# Reading a nanobody interface, mutation by mutation

The target is a nucleotidyltransferase domain-containing protein from Bacteroidota: MLDLHPDHRAEVRRILAERVPGAKAWAFGSRAKGTARRFSDLDLAIDAGSELDLATLADLRHAFQESDLPMSVDLLDLRAVRPPFRRRVQQEQVPI

The starting binder is a nanobody (VHH): QVQLVETGGGLVQAGGSLRLSCAASGNTRNIYEMGWFRQAPGKQRELVAAIRKDGSTNYADSVKGRFTISRDNTKGSVYLQMNSLKPEDTAVYYCAAAALDPYGLVKQYWGRGTQVTVSS

Here is the predicted structure of the unmutated complex.
């Protein structure tokens, strides 16, 4: 179901474990629906138990930018989005 | 598109004060947190202070009690009042903002920075 190379999945999981320990994450969008191309963005939904603060967001973006991942990572904070949009994402999301 | 412009940096003696301002322009209505980072030469950029729409704040331990962040929600401006400045506060100070785009994705924006120099 998840259209993401296992090595890339492992790198995403490593970064999340280091920067937002205990957070839950899912893919959504094209990689969750099986319509992704090689360099399609990774749409990543995160639930850290509370809204991601500015410092954590900076750390995550820096870590993804410095990683060997070949695609851009788009972050969606499940705690920050409006409920109707959150529900739409949750209908299609796949655990990462 | 959000643009952030910092002002108020400069040279000040230890023990002195400065007030930094950050003006946000563009699509600013979905900004949910703004704040200040700083970077000294050879060091990693670090959070100084941040403020959310609801007024809640977060400060680095090294600046608690000396720096105060505030926000003018009507203008979308953020301010950093820096008192009791120390030479260790010398750095480039960057304004940053976190916002949701129309699709709900988190976007982060950075200003170009303003130099603060505290002489002993």

At the site, the binder's framework and CDR1 cover a target helix bearing L54, A55 and A58, while CDR3 reaches across to the target strand D74–L76. Numbering is sequential along each chain.

All structures and outcomes here are a model's predictions, with no experiment behind them. Each step mutates the best binder so far, called the reference, and is compared with it.

## Step 1

Q: What does R52K+G104L+L105F do?

A: It ranks far better and becomes the reference. In CDR3, L104 rests against target V81 and F85, which glycine only grazed. F105 keeps leucine's contacts with target D74 and L76 and adds F28, D43 and L75. In CDR2, K52 gives up a salt bridge to target E51. Fuller hydrophobic packing may explain the gain, but no mutation is isolated.

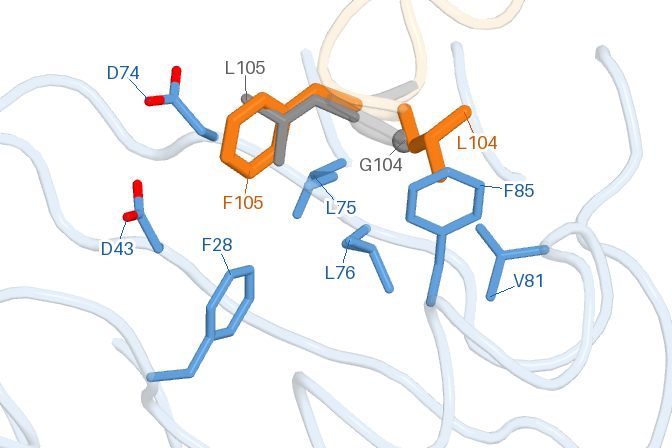
L105F and G104L are shown with old side chains in gray, new ones in orange, and target residues including F28, L76 and F85 in blue. The close-ups each come from a single predicted structure, whose polar contacts are dashed; some don't hold up in repeat predictions, and the text doesn't count them.

## Step 2

Q: How does G35E+L104F fare?

A: Predicted binding is much weaker, and the model cannot place the binder reliably. G35 in CDR1 lay just beside target L54, so glutamate may force charge against a nonpolar surface. F104 could also disturb the packing on target V81 and F85.

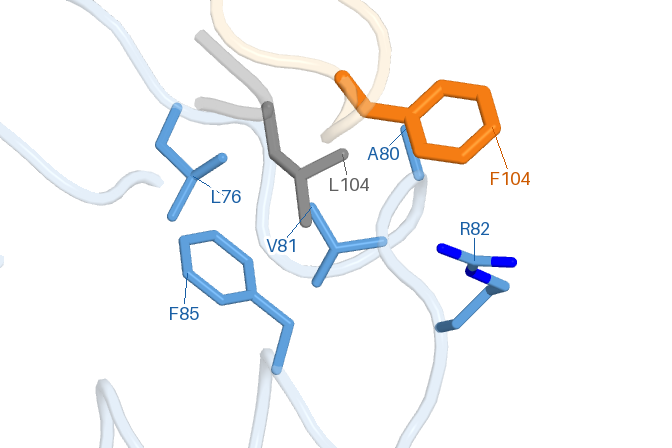
L104F is shown near target V81 and F85.

## Step 3

Q: What follows from A50K+A98G+L100A?

A: A large predicted loss follows, with no dependable structure. In the reference, A50 (CDR2) and A98 (CDR3) skim target L54, and L100 meets target A80. Adding a long charged side chain while trimming two nonpolar ones plausibly spoils this fit.

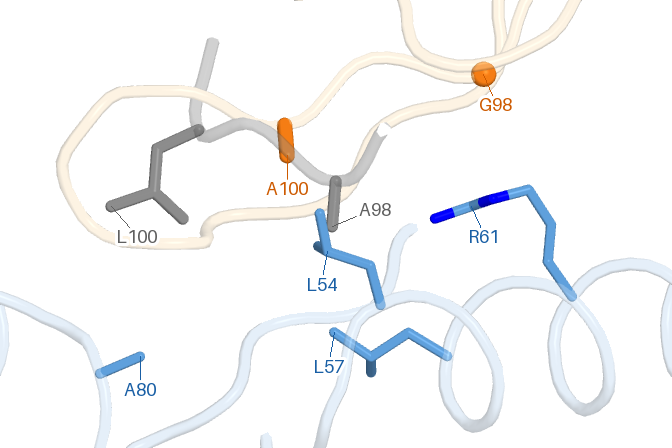
L100A and A98G appear with target L54, L57 and A80.

## Step 4

Q: Where does Y32I+G35S+L104Q rank?

A: It ranks far worse, and its placement is uncertain. Y32 in CDR1 had leaned on target E51. Serine and glutamine bring polar groups toward target L54 and the V81/F85 patch, respectively, which may suit neither surface.

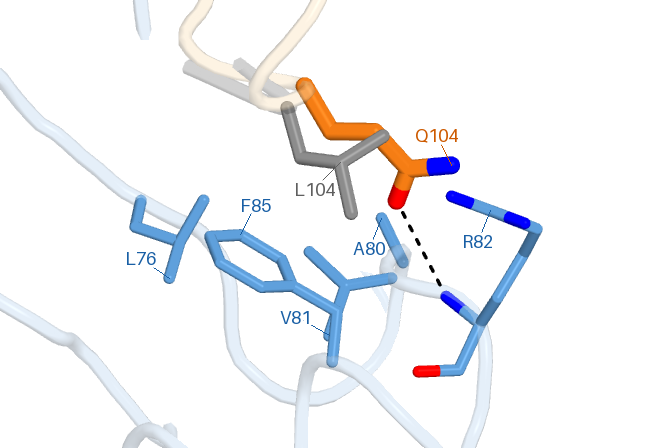
L104Q is drawn beside target L76, V81 and F85.

## Step 5

Q: What happens with L104Y?

A: Predicted binding is about the same, so the reference stays. Tyrosine covers target V81 and F85 as leucine did, suggesting that this patch accepts a ring. Elsewhere, binder Q108 loses a hydrogen bond to the backbone of target A58.

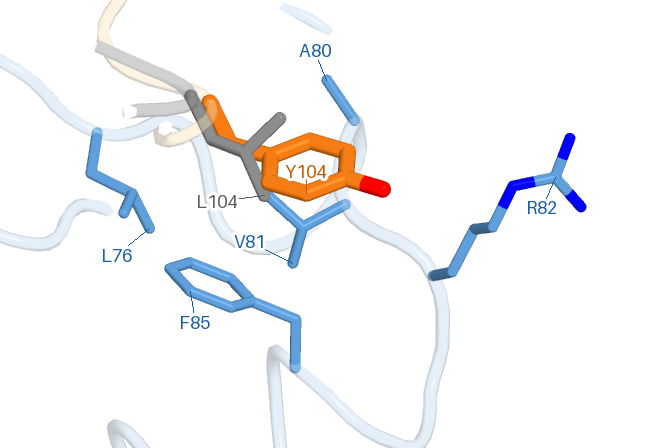
L104Y appears with target V81 and F85.

## Step 6

Q: How does F105L+V106P compare?

A: The modelled interaction gets much weaker, with no convincing arrangement of the chains. V106 had paired backbone to backbone with target L75. Proline lacks an amide hydrogen and restricts the backbone, so it may break that pairing, although the neighboring F105 ring is removed too.

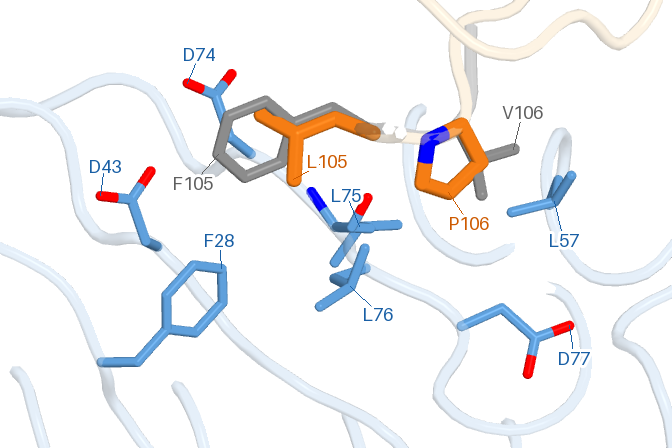
V106P and F105L are shown by target L57, D74 and L75.

## Step 7

Q: What comes of A50P+L104F+F105W?

A: It is far less likely to bind, by the model. W105 touches the same target residues as F105, but F104 keeps target F85 without V81, and P50 loses alanine's faint contact with target L54. These modest shifts hardly explain the drop; proline might strain the binder's own strand.

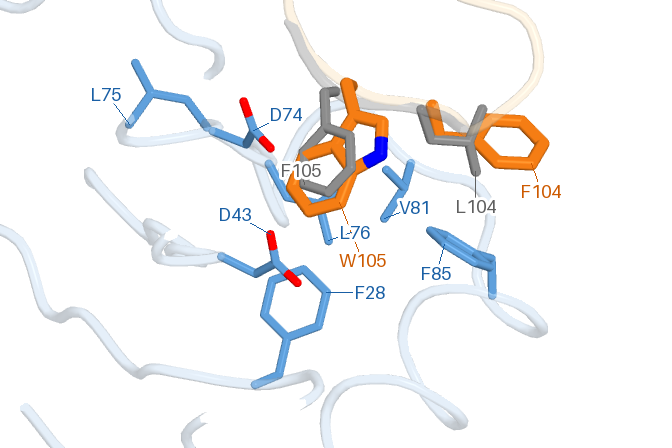
F105W and L104F are drawn with target F28, L76 and F85.

## Step 8

Q: What is the effect of K52Y+L104S+F105Y?

A: Predicted binding weakens sharply, and no reliable complex emerges. K52 had no lasting target contact. Serine offers target V81 and F85 little nonpolar surface, while Y105 adds a hydroxyl that may be hard to accommodate. Any of the three could contribute.

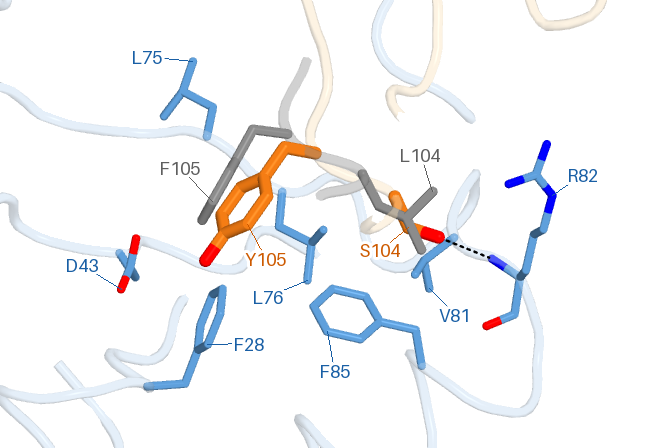
F105Y and L104S appear near target D43, V81 and F85.

## Step 9

Q: How does Y32E fare?

A: It ranks about level and is not kept. Glutamate loses tyrosine's contact with target E51. Binder E33 leaves target D53, and binder V106 trades a hydrogen bond to target R61 for packing against L75. The Y32 ring seems dispensable.

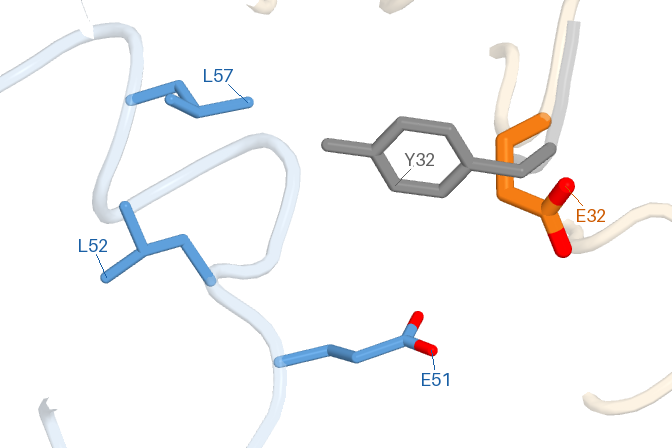
Y32E is shown with target E51, L52 and L57.

## Step 10

Q: What does G35P+A97L do?

A: It brings a large predicted loss and leaves the binding mode unresolved. Both original residues are small and only brush target L54. Their replacements may crowd that leucine or distort the nanobody's fold.

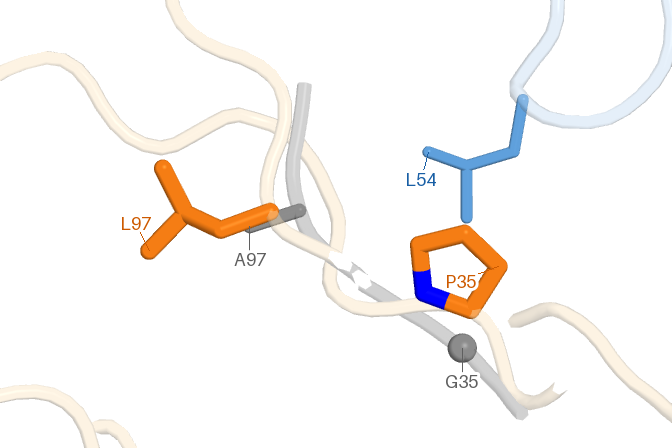
G35P and A97L are overlaid on the reference pose beside target L54.

## Step 11

Q: Where does F105N rank?

A: It ranks far worse. Phenylalanine lay against target F28, D43 and D74–L76, whereas asparagine only grazes target F28, L75 and L76. A small polar amide apparently cannot supply the packing needed here.

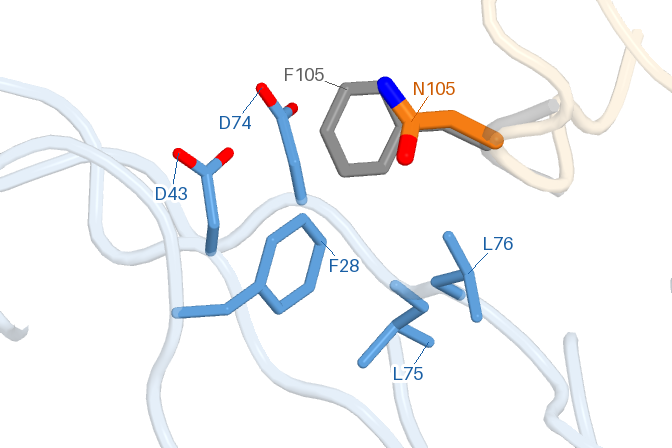
F105N is drawn with target F28, L75 and L76.

## Step 12

Q: What happens with E33L+A96Y?

A: The model finds binding much less likely and settles on no trustworthy pose. E33 in CDR1 had hydrogen-bonded to the backbone of target L54, which a leucine side chain cannot do. A96 in CDR3 sat against that same residue, where tyrosine may be too bulky.

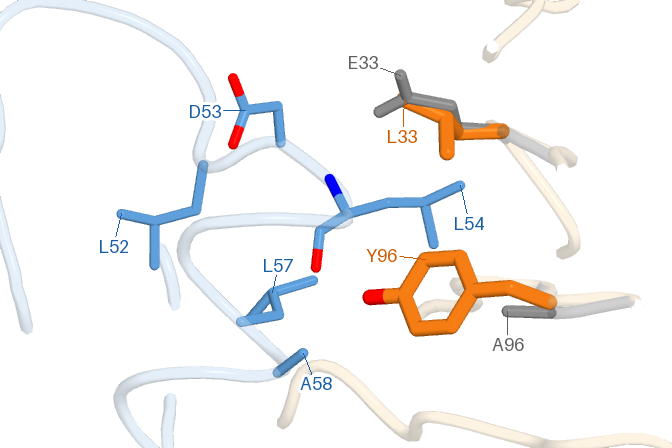
E33L and A96Y are laid onto the reference pose near target D53 and L54.

## Step 13

Q: How does A98M+L104G+Q108V compare?

A: The modelled interaction is essentially unchanged, and the reference stays. M98 gains packing on target L52, D53, L54 and L57, while G104 nearly lets go of target V81 and F85. V108 touches target L54, L57 and R61 without glutamine's hydrogen bonds. Gains and losses within CDR3 may cancel.

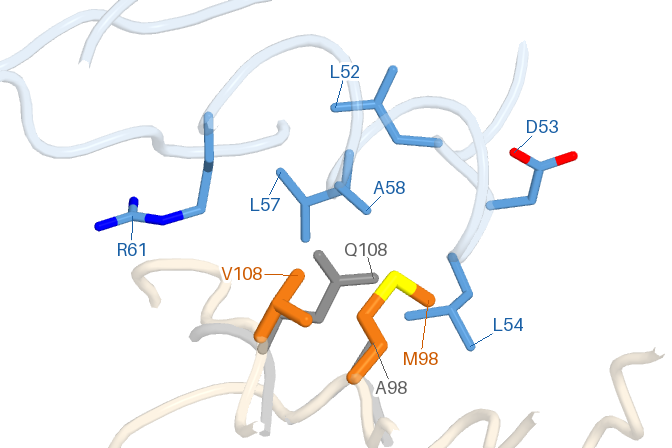
Q108V and A98M appear with target L54, L57 and R61.

## Step 14

Q: What does F105L do alone?

A: It ranks about the same, so F105 stays. Leucine reaches only target D74 and L76, yet that seems sufficient. This points toward proline as the problem in step 6, and cautions against crediting step 1 to phenylalanine alone.

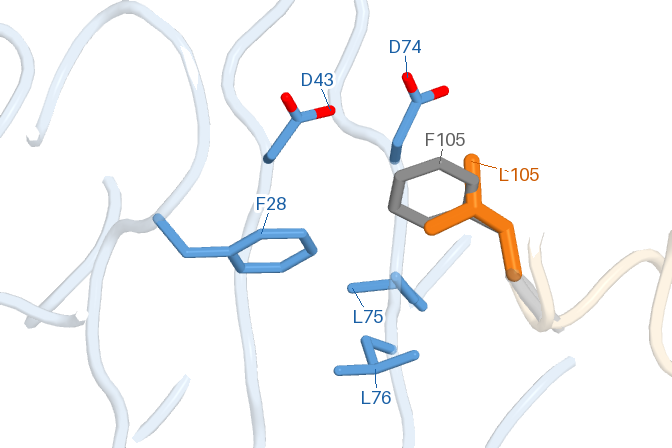
F105L is shown beside target F28, D74 and L76.

## Step 15

Q: What comes of Y103R+V106A?

A: Predicted binding is stronger, and this becomes the reference. Y103 in CDR3 had no stable target partner, whereas R103 forms a salt bridge with target D43. A106 still touches target L57 and pairs with the L75 backbone, though its hydrogen bond to target R61 goes, as does that from binder Q108 to target A58. The charge pairing is a plausible cause, but the mutations are not tested separately.

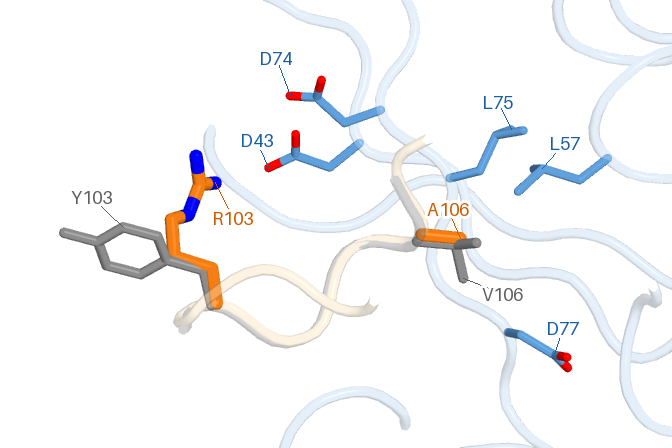
V106A and Y103R are drawn with target D43, L57 and L75.

## Step 16

Q: What is the effect of F105V?

A: The modelled interaction gets far weaker. Valine keeps target D74 and L75 but loses F28, D43 and L76. Since leucine retained target L76 and was tolerated on the earlier reference, this position probably needs reach as well as hydrophobicity.

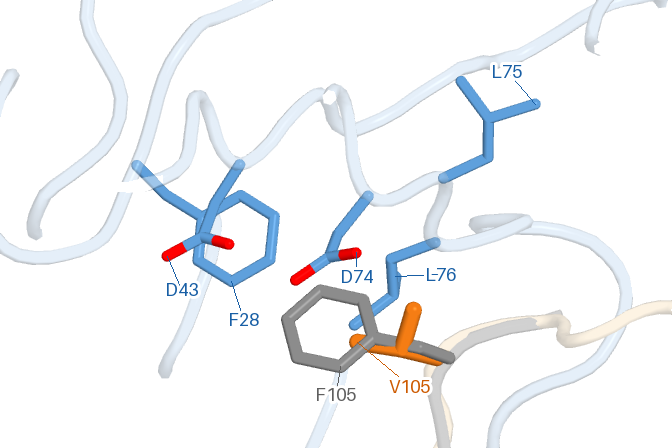
F105V appears near target D74, L75 and L76.

## Step 17

Q: How does Y32L+E33L fare?

A: It ranks far worse, with no credible docking. Y32 only skimmed target L52 and L57, and its replacement was tolerated in step 9. Suspicion therefore falls on E33L, which again removes the side chain that hydrogen-bonds to the backbone of target L54.

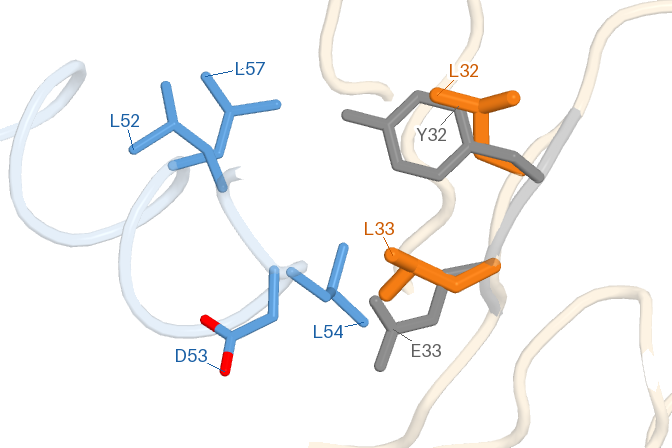
E33L and Y32L are superimposed on the reference pose by target L52, D53 and L54.

## Step 18

Q: What does Q108V do alone?

A: It gives a predicted gain and becomes the reference. Glutamine, by now making no hydrogen bonds to the target, touched target L57 and A58. Valine keeps both and adds target L54, against which binder A98 also settles. A compact nonpolar side chain seems to suit this helix face.

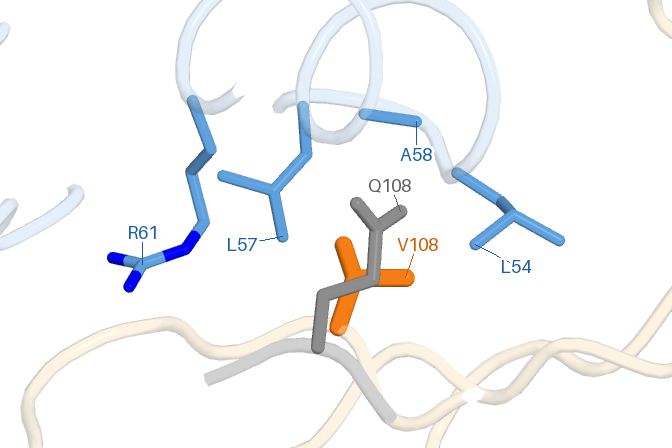
Q108V is shown with target L54, L57, A58 and R61.

## The final design

The best design comes from step 18, carries R52K+Y103R+G104L+L105F+V106A+Q108V, and ranks far better than the start: QVQLVETGGGLVQAGGSLRLSCAASGNTRNIYEMGWFRQAPGKQRELVAAIKKDGSTNYADSVKGRFTISRDNTKGSVYLQMNSLKPEDTAVYYCAAAALDPRLFAKVYWGRGTQVTVSS

Its interface is confidently predicted. The backbone of binder A106 regains the hydrogen bond to target R61. Binder K107 forms a salt bridge with target D74 but sits near the like charge of R61. The bridge from binder R103 to target D43 no longer appears, so its importance is uncertain.

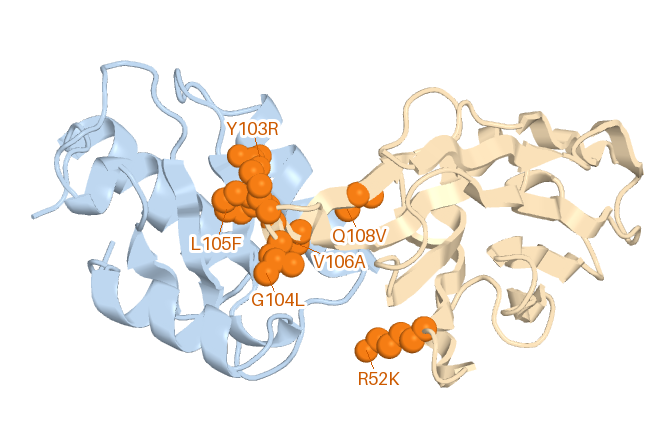
The final complex shows the target in pale blue, the binder in pale orange, and side chains changed from the start as orange spheres.

## What this target wants

The predictions favor nonpolar cover for the target helix around L54, supplied by binder F37, L47, A96, A98, V108 and W110, with E33 hydrogen-bonding to the target backbone. Further along CDR3, they favor a long hydrophobic side chain at 105 (phenylalanine or leucine) and a backbone at 106 able to pair with target L75. Leucine or tyrosine at 104 covers target V81 and F85.

They disfavor asparagine or valine at binder position 105. Replacing binder E33, enlarging G35, A50, A96 or A97, and putting proline at 106 also look risky, though that evidence comes only from combined mutations.